# Tuning a minibinder against a streptococcal cell surface protein

The target is a cell surface protein from Streptococcus, or possibly one domain of it.

Target sequence: MKHCEAIVLPDTVRYIGKGAFAIDNKLKYVHFGKSIETVEDDVFNSDSSLESVVFPEGTKSIGTLVFWGTSSIKSITIPASVTEITEYFYFVDNCNPDVEIHTPKGSKAEEVAKAMQLKVVND

Starting minibinder: MREIEIEPLGKGSFNVYFEGTELYFKNLKKLRSFVARFDKKLANEIEEFINQFGTPMAVYVEDQ

Predicted structure:
Amino acid sequence: MKHCEAIVLPDTVRYIGKGAFAIDNKLKYVHFGKSIETVEDDVFNSDSSLESVVFPEGTKSIGTLVFWGTSSIKSITIPASVTEITEYFYFVDNCNPDVEIHTPKGSKAEEVAKAMQLKVVND
Amino acid sequence: MREIEIEPLGKGSFNVYFEGTELYFKNLKKLRSFVARFDKKLANEIEEFINQFGTPMAVYVEDQ
């Protein structure tokens, strides 16, 4: 994907493999399908133009280093269904420290984001 | 998965890059017909994605 700024995945995709969209320096937006369960390590690693990601309801797991080097990221939406996520999904030192983590109150992602002192928005 | 790269050209036309071939579609109806060969559901939704993103985008379809 050479000059594309957005990707659209079909509704049948359940698993996104390690580094699948890494080092896509023009990528700004991603549309997952309805069936995503697992986003493995490094999927958006070094995507320096990535602006937002919305993980759909039903997503269970977000890997490590997924957002490493996403220096333009403004918002990440993480639904309550995500129960497997650690502080290593995001690295403030080479990412936007003012990113908004949109996640329901009480979610695992809220717990992780607050522990990392990231901005949480409870929609 | 197979990648279909879609570039809006303005005035309702599109360039498409698909598996080493560059194609031109004069309007959305023609683009939808091409996409429908691979994924009819995506073809029905493609206008919505084009309007939402407004940029060159890669859409993915299942292997047959």
């Amino acid at each position: 994907m050479k000059h594309c700024e957005a990707i659209v995945l079909p509704d049948t995709v359940r698993y996104i493999g390690k580094g699948a969209f890494a080092i896509d320096n023009k990528l700004k937006y991603v549309h997952f399908g309805k069936s995503i369960e697992t986003v493995e390590d490094d999927v958006f690693n070094s995507d320096s133009s990535l602006e937002s990601v919305v993980f759909p309801e039903g997503t269970k797991s977000i890997g490590t280093l997924v957002f490493w080097g996403t220096s333009s990221i403004k918002s990440i939406t993480i639904p309550a269904s995500v129960t497997e996520i650690t502080e290593y999904f995001y690295f403030v030192d080479n990412c936007n420290p003012d990113v908004e983590i949109h996640t329901p109150k009480g979610s695992k992602a809220e717990e992780v984001a607050k522990a990392m002192q990231l901005k949480v928005v409870n929609d | 998965m197979r990648e279909i790269e879609i570039e809006p050209l303005g005035k309702g036309s599109f360039n498409v890059y698909f598996e080493g071939t560059e194609l031109y579609f004069k309007n959305l109806k023609k683009l939808r017909s091409f996409v429908a060969r691979f994924d009819k559901k995506l073809a029905n939704e493609i206008e919505e994605f084009i309007n939402q993103f407004g940029t060159p985008m890669a859409v993915y379809v299942e292997d047959q």

Nothing here has been measured at the bench: the structures and all effects on binding are computed predictions.

## The paired strand and the loop before it

The first mutant combines E3→F in the binder's first strand with Y60→D in its fourth, and predicted affinity decreases. E3 only grazes target M1, but Y60 lies against target I7 and L9 and makes a backbone hydrogen bond to target V8. The mutant cannot be placed reliably on the target. Putting a short, charged side chain on a hydrophobic patch is a plausible cause, although the two mutations are not tested separately. The starting sequence remains the working design.

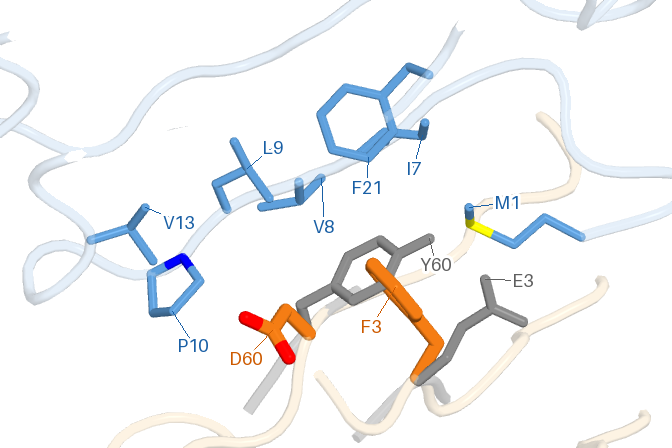
Y60→D and E3→F near target M1, I7, V8 and L9, with old side chains in gray, new ones in orange and target residues in blue. These views use one predicted model apiece and draw its polar contacts as dashes; the text follows the consensus of the predictions, so the two can differ.

With K41→E, F49→I, P56→N and M57→F, the modelled interface deteriorates. In the binder's second helix, K41 forms a salt bridge with target D11, and F49 covers target V8 and H31. P56, in the following loop, pairs its backbone with target E5 and A6, while M57 rests on that same alanine. No dependable pose emerges for the mutant. A glutamate facing target D11 could be repelled, but that is only one of several possible costs.

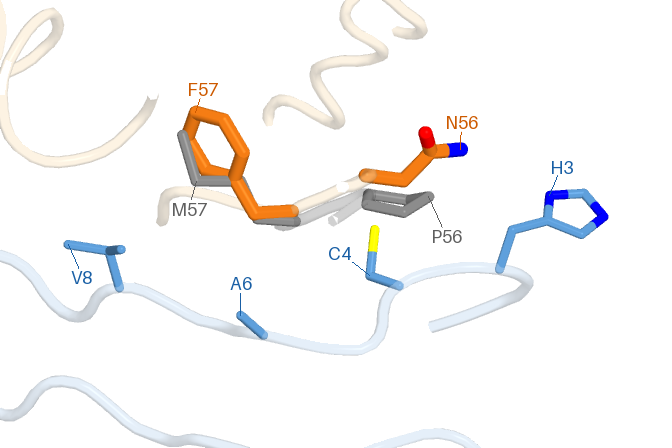
P56→N and M57→F beside target H3, C4, A6 and V8.

Next come L28→I in the first helix and T55→V in the loop before the fourth strand, and predicted affinity increases. Position 28 has no lasting contact with the target in either form. Valine keeps the threonine's packing against target E5 and adds target Y29, while binder E62 settles against target T12. Exchanging a hydroxyl for a methyl probably suits the aromatic neighbour, though I28 may contribute through the fold. Both mutations enter the working design.

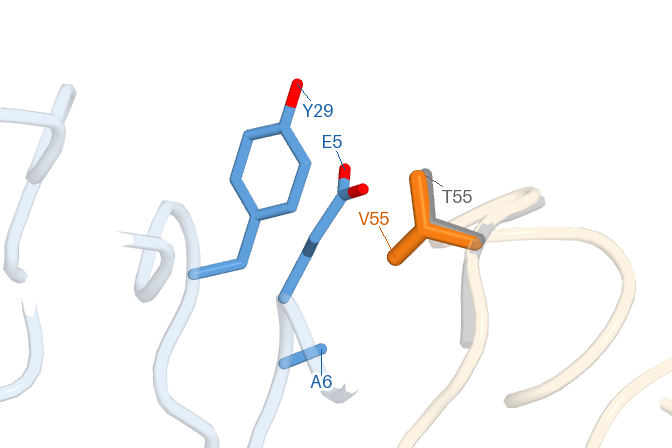
T55→V with target E5, A6 and Y29.

E3→Q, P56→A, V59→M and Y60→F together make the modelled interface deteriorate sharply. The contacts do little to explain it. Q3 gives up only a glancing touch, A56 still pairs with the target backbone, and M59 still meets target V8. F60 retains the tyrosine's contacts and even reaches target F21. A more flexible loop or a crowded strand might be responsible.

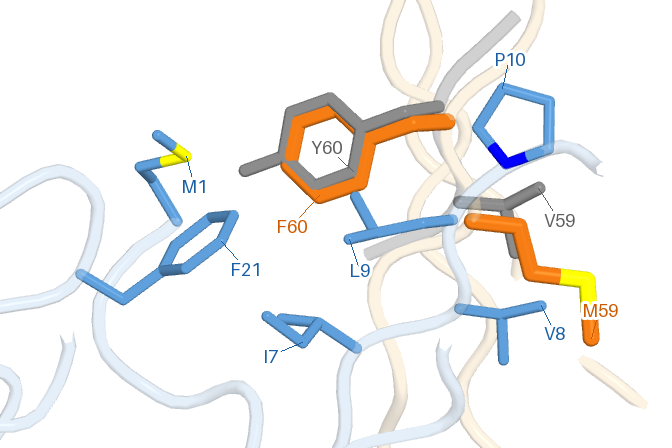
Y60→F and V59→M among target I7, V8, L9 and F21.

For M57→Q, A58→G and E62→R, the decrease in predicted affinity is large. In the working design, M57 sits on target A6, A58 touches target C4 and hydrogen bonds through its backbone to target A6 and V8, and E62 bonds to target T12. The mutant has no convincing bound position. Glycine is a poor strand former, so it may loosen the centre of the pairing, though the other mutations could share the blame.

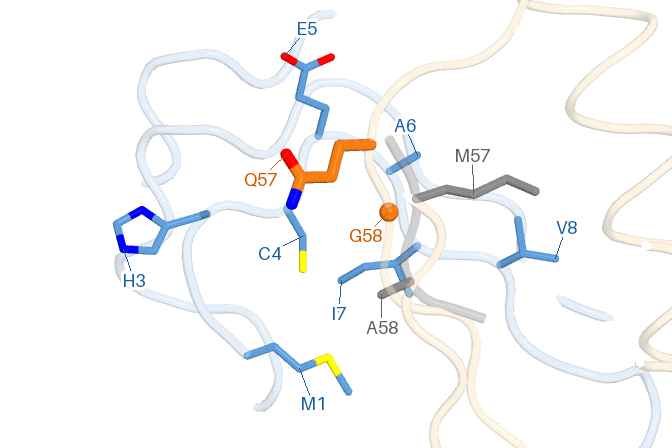
A58→G and M57→Q along target C4, A6, I7 and V8.

## The second helix and the C-terminal tail

A mutant carrying K40→E, F49→Y and M57→F shows a severe deterioration of the modelled interface. K40 has no regular partner on the target, whereas F49 lies on target V8 and H31, and M57 on target A6. The new contacts cannot be read because the pose is uncertain. An added hydroxyl at 49 or a rigid ring at 57 may fit poorly.

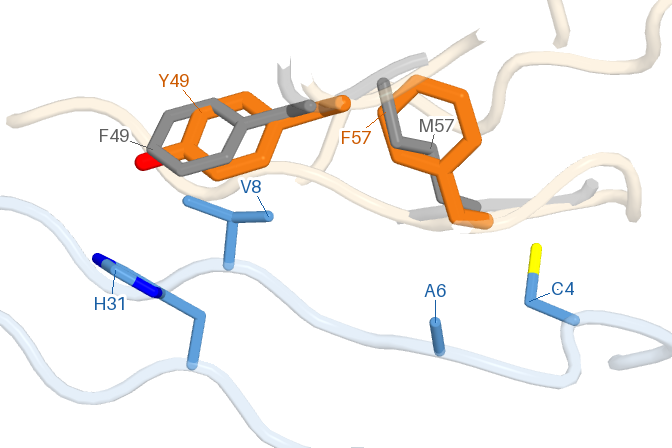
F49→Y and M57→F facing target A6, V8 and H31.

When E5→T in the first strand joins F49→M and E62→D, predicted affinity decreases. Each new side chain keeps the old partners: T5 meets target C4, M49 meets target V8 and H31, and D62 still hydrogen bonds to target T12. Binder E45 even ceases to sit close to the like charge of target D11. The contacts leave this loss unexplained.

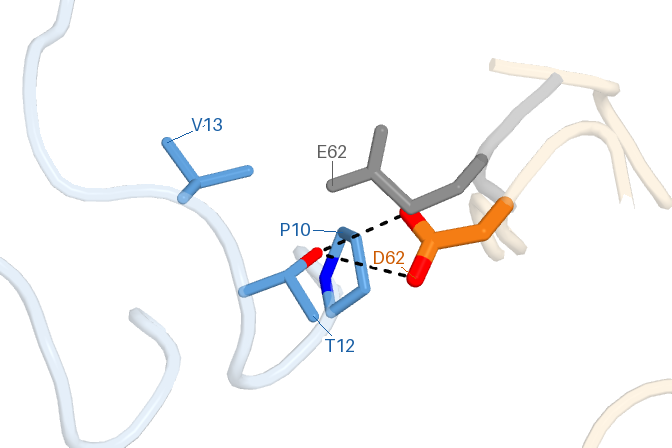
E62→D next to target P10, T12 and V13.

K41→S, N44→E, E45→N and E62→P leave predicted affinity about the same. S41 replaces the salt bridge to target D11 with a hydrogen bond, and N45 removes a negative charge from beside that aspartate. P62 gives up target T12 to lean on target P10, while position 44 stays out of steady contact. Gains and losses may cancel, and the working design is unchanged.

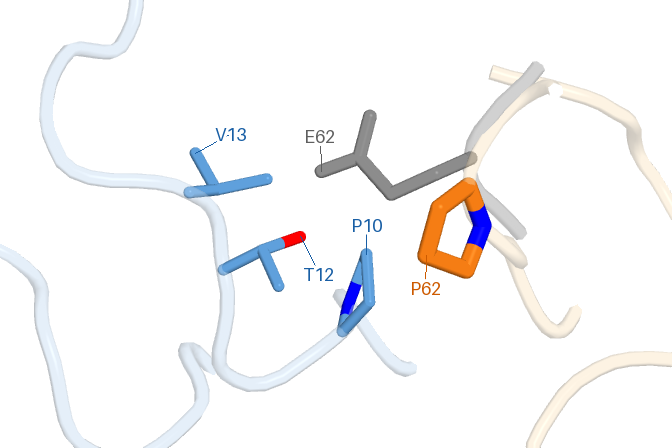
E62→P alongside target P10, T12 and V13.

Pairing E3→Q with F49→R makes no appreciable difference to the modelled interface. The faint contact between position 3 and target M1 disappears, and arginine lies against target V8 and H31 as phenylalanine does, presumably using its aliphatic stem. This suggests that position 49 does not require a ring. Neither mutation is kept.

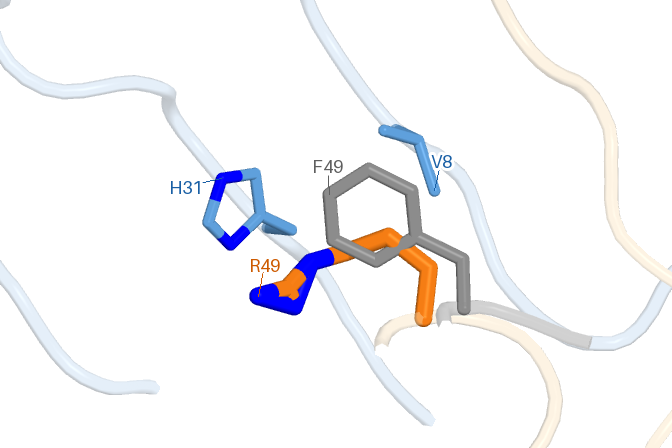
F49→R opposite target V8 and H31.

With F49→L, A58→F and E62→N, predicted affinity decreases steeply. The original residues contact target V8 and H31, the target strand around C4 and A6, and target T12, respectively, and the mutant yields no trustworthy complex. A58→F is a natural suspect, since a bulky ring where alanine meets target C4 could force the paired backbones apart.

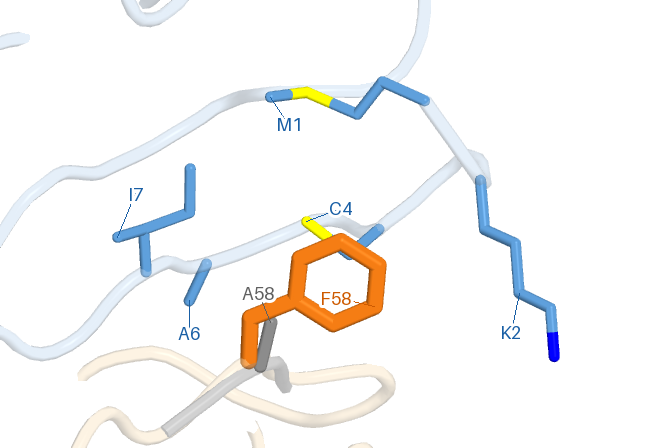
A58→F amid target M1, C4, A6 and I7.

The next mutant combines N44→E with F49→L, and the modelled interface improves. Leucine maintains the packing on target V8 and H31, and binder M57 now reaches that valine too. The smaller side chain may let its neighbours settle closer, although E44 could contribute despite having no stable contact. Both are carried forward. The result also suggests that leucine alone does not account for the previous mutant's decline.

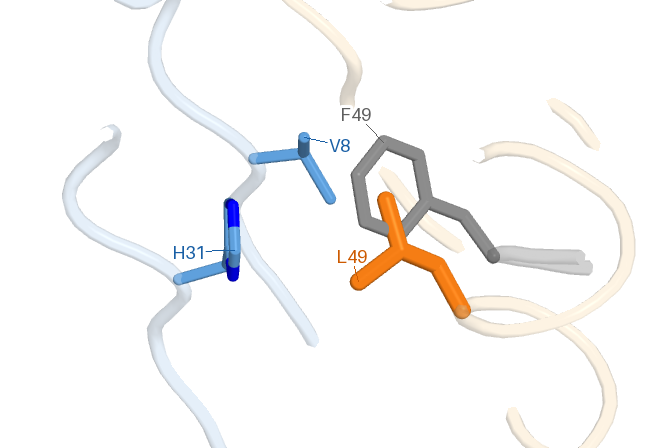
F49→L against target V8 and H31.

## The polar rim and the flanking loops

K41→R with E62→Y decreases predicted affinity. Arginine preserves the salt bridge to target D11 but now presses against target K34, a positive charge already close to the original lysine. Tyrosine moves onto target P10 and loses the hydrogen bond to target T12. Either the contact between like charges or the missing bond could be costly.

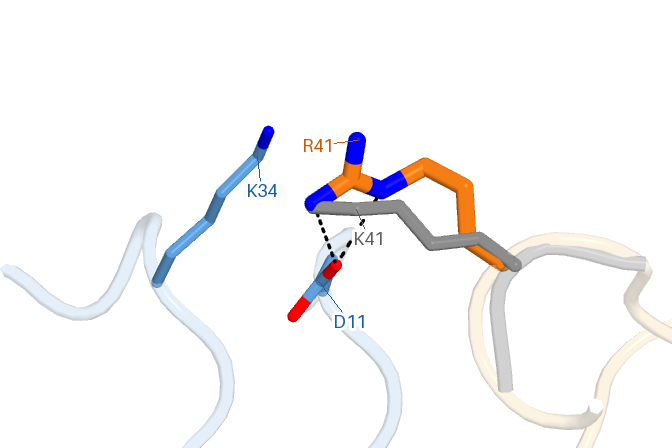
K41→R near target D11 and K34.

On combining the reversion E44→N with P56→S, the modelled interface deteriorates. Serine retains the backbone bonds to target E5 and A6, adds a hydrogen bond to the backbone of target E5, and touches target C4, so the contacts offer no explanation. Proline's rigidity may be worth more than these additions, or E44 may help indirectly. Both stay in the working design.

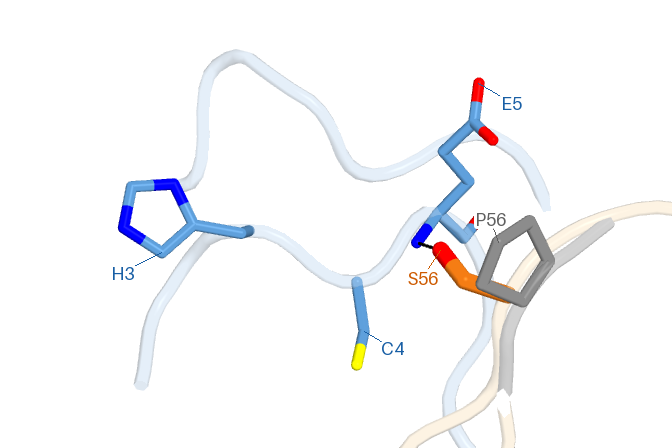
P56→S beside target H3, C4 and E5.

R2→L, T21→K and E45→K come together, and predicted affinity increases. Positions 2 and 21, in the first and third strands, have no persistent target contact before or after. At 45, a glutamate uncomfortably near target D11 becomes a lysine that forms a salt bridge with it and hydrogen bonds to target H31. Turning repulsion into attraction is the likeliest explanation, though it is not isolated. All three join the working design.

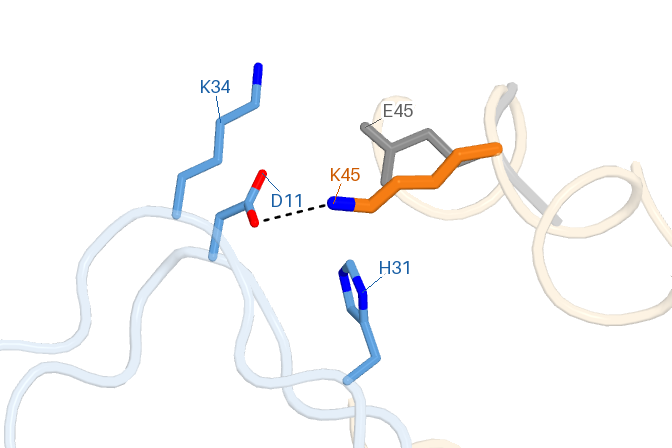
E45→K with target D11, H31 and K34.

## The first strand and the length of the second helix

With E5→D, L42→I, K45→Y and L49→R, the modelled interface deteriorates greatly. D5 stays on target C4 and bonds to the backbone of target M1, which binder E3 now also meets. I42 contacts target P10 and R49 keeps the leucine's partners, while binder P56 loses its contact with target C4. Y45, however, only brushes target D11. Losing the lysine's salt bridge and its bond to target H31 plausibly outweighs the new contacts.

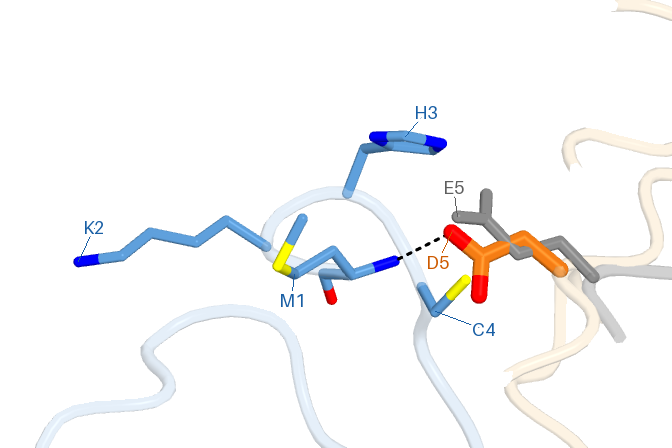
E5→D near target M1, K2, H3 and C4.

For E5→L together with F53→G, predicted affinity decreases. L5 shifts from target C4 to target M1, and glycine abandons the patch of target A6, Y29 and H31 that F53 covers. The effects spread: binder V55 loses target Y29, and binder K45 trades its salt bridge for contacts with target V8 and the backbone of target F32. Removing the ring probably leaves a gap and lets the helix shift.

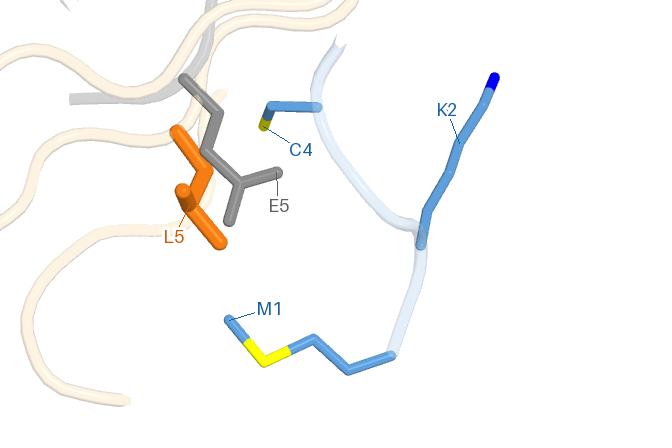
E5→L beside target M1, K2 and C4.

L23→K, S33→K, K41→T and N51→D jointly improve the modelled interface. Positions 23, 33 and 51, in the third strand and the two helices, make no sustained target contact in either form. By this stage K41 no longer holds target D11, and threonine merely skims it. The contacts give no clear reason for the gain, which may reflect surface charge or the binder's own fold. This mutant becomes the working design.

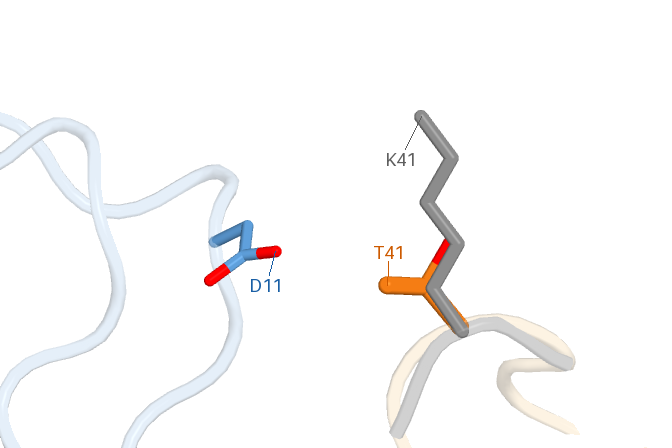
K41→T and target D11.

Combining I6→V with F53→I brings a large decrease in predicted affinity. Binder position 6 has no steady target partner with either residue. I53 makes only tenuous contact with target A6, V8, Y29 and H31, and binder L49 loses its hold on target V8. A shorter, branched side chain seems unable to cover the surface that the ring does, though V6 might also disturb the binder's fold. Neither mutation is adopted.

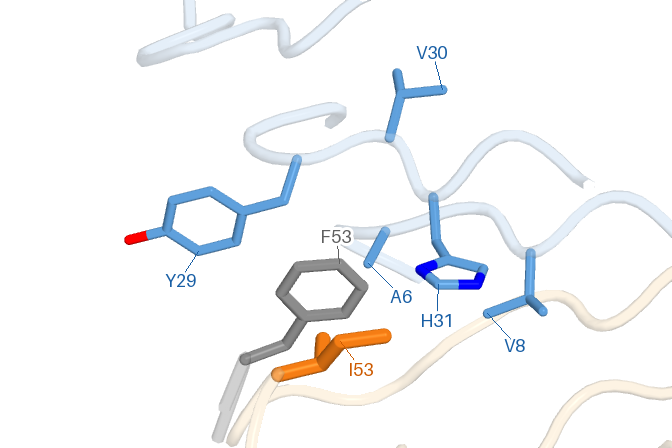
F53→I over target A6, V8, Y29 and H31.

## The interface as a whole

The best design carries R2→L, T21→K, L23→K, L28→I, S33→K, K41→T, N44→E, E45→K, F49→L, N51→D and T55→V. Its complex is predicted with confidence, and its modelled interface is greatly improved over the start.

Final minibinder: MLEIEIEPLGKGSFNVYFEGKEKYFKNIKKLRKFVARFDKTLAEKIEELIDQFGVPMAVYVEDQ

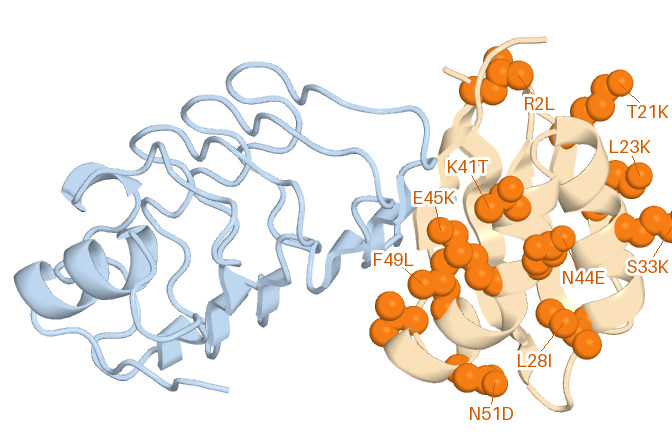
The final complex, with the target in pale blue, the binder in pale orange and side chains that differ from the start as orange spheres.

The predictions favor a binder that pairs its backbone with target E5, A6 and V8, here through P56, A58 and Y60. Along that segment they favor valine at 55 against target Y29, proline at 56, a small alanine at 58, and M57, V59 and Y60 over the target's hydrophobic strand. At the margins, binder M1 rests on target P10 and V13, binder E5 on target C4, and E62 hydrogen bonds to target T12.

From the second helix, the predictions favor a positive charge at 45 to meet target D11, a medium hydrophobic side chain such as leucine at 49 for target V8 and H31, and an aromatic ring at 53 spanning target A6, Y29 and H31.

They argue against an acid beside target D11, glycine or a bulky ring at 58, aspartate at 60, replacing P56 and shrinking F53. Because every mutant carries several mutations, each of these preferences is an inference. Extra contacts alone do not reliably increase predicted affinity, and the favored designs keep the strand pairing and the ring at 53 intact while refining the packing and charge around them.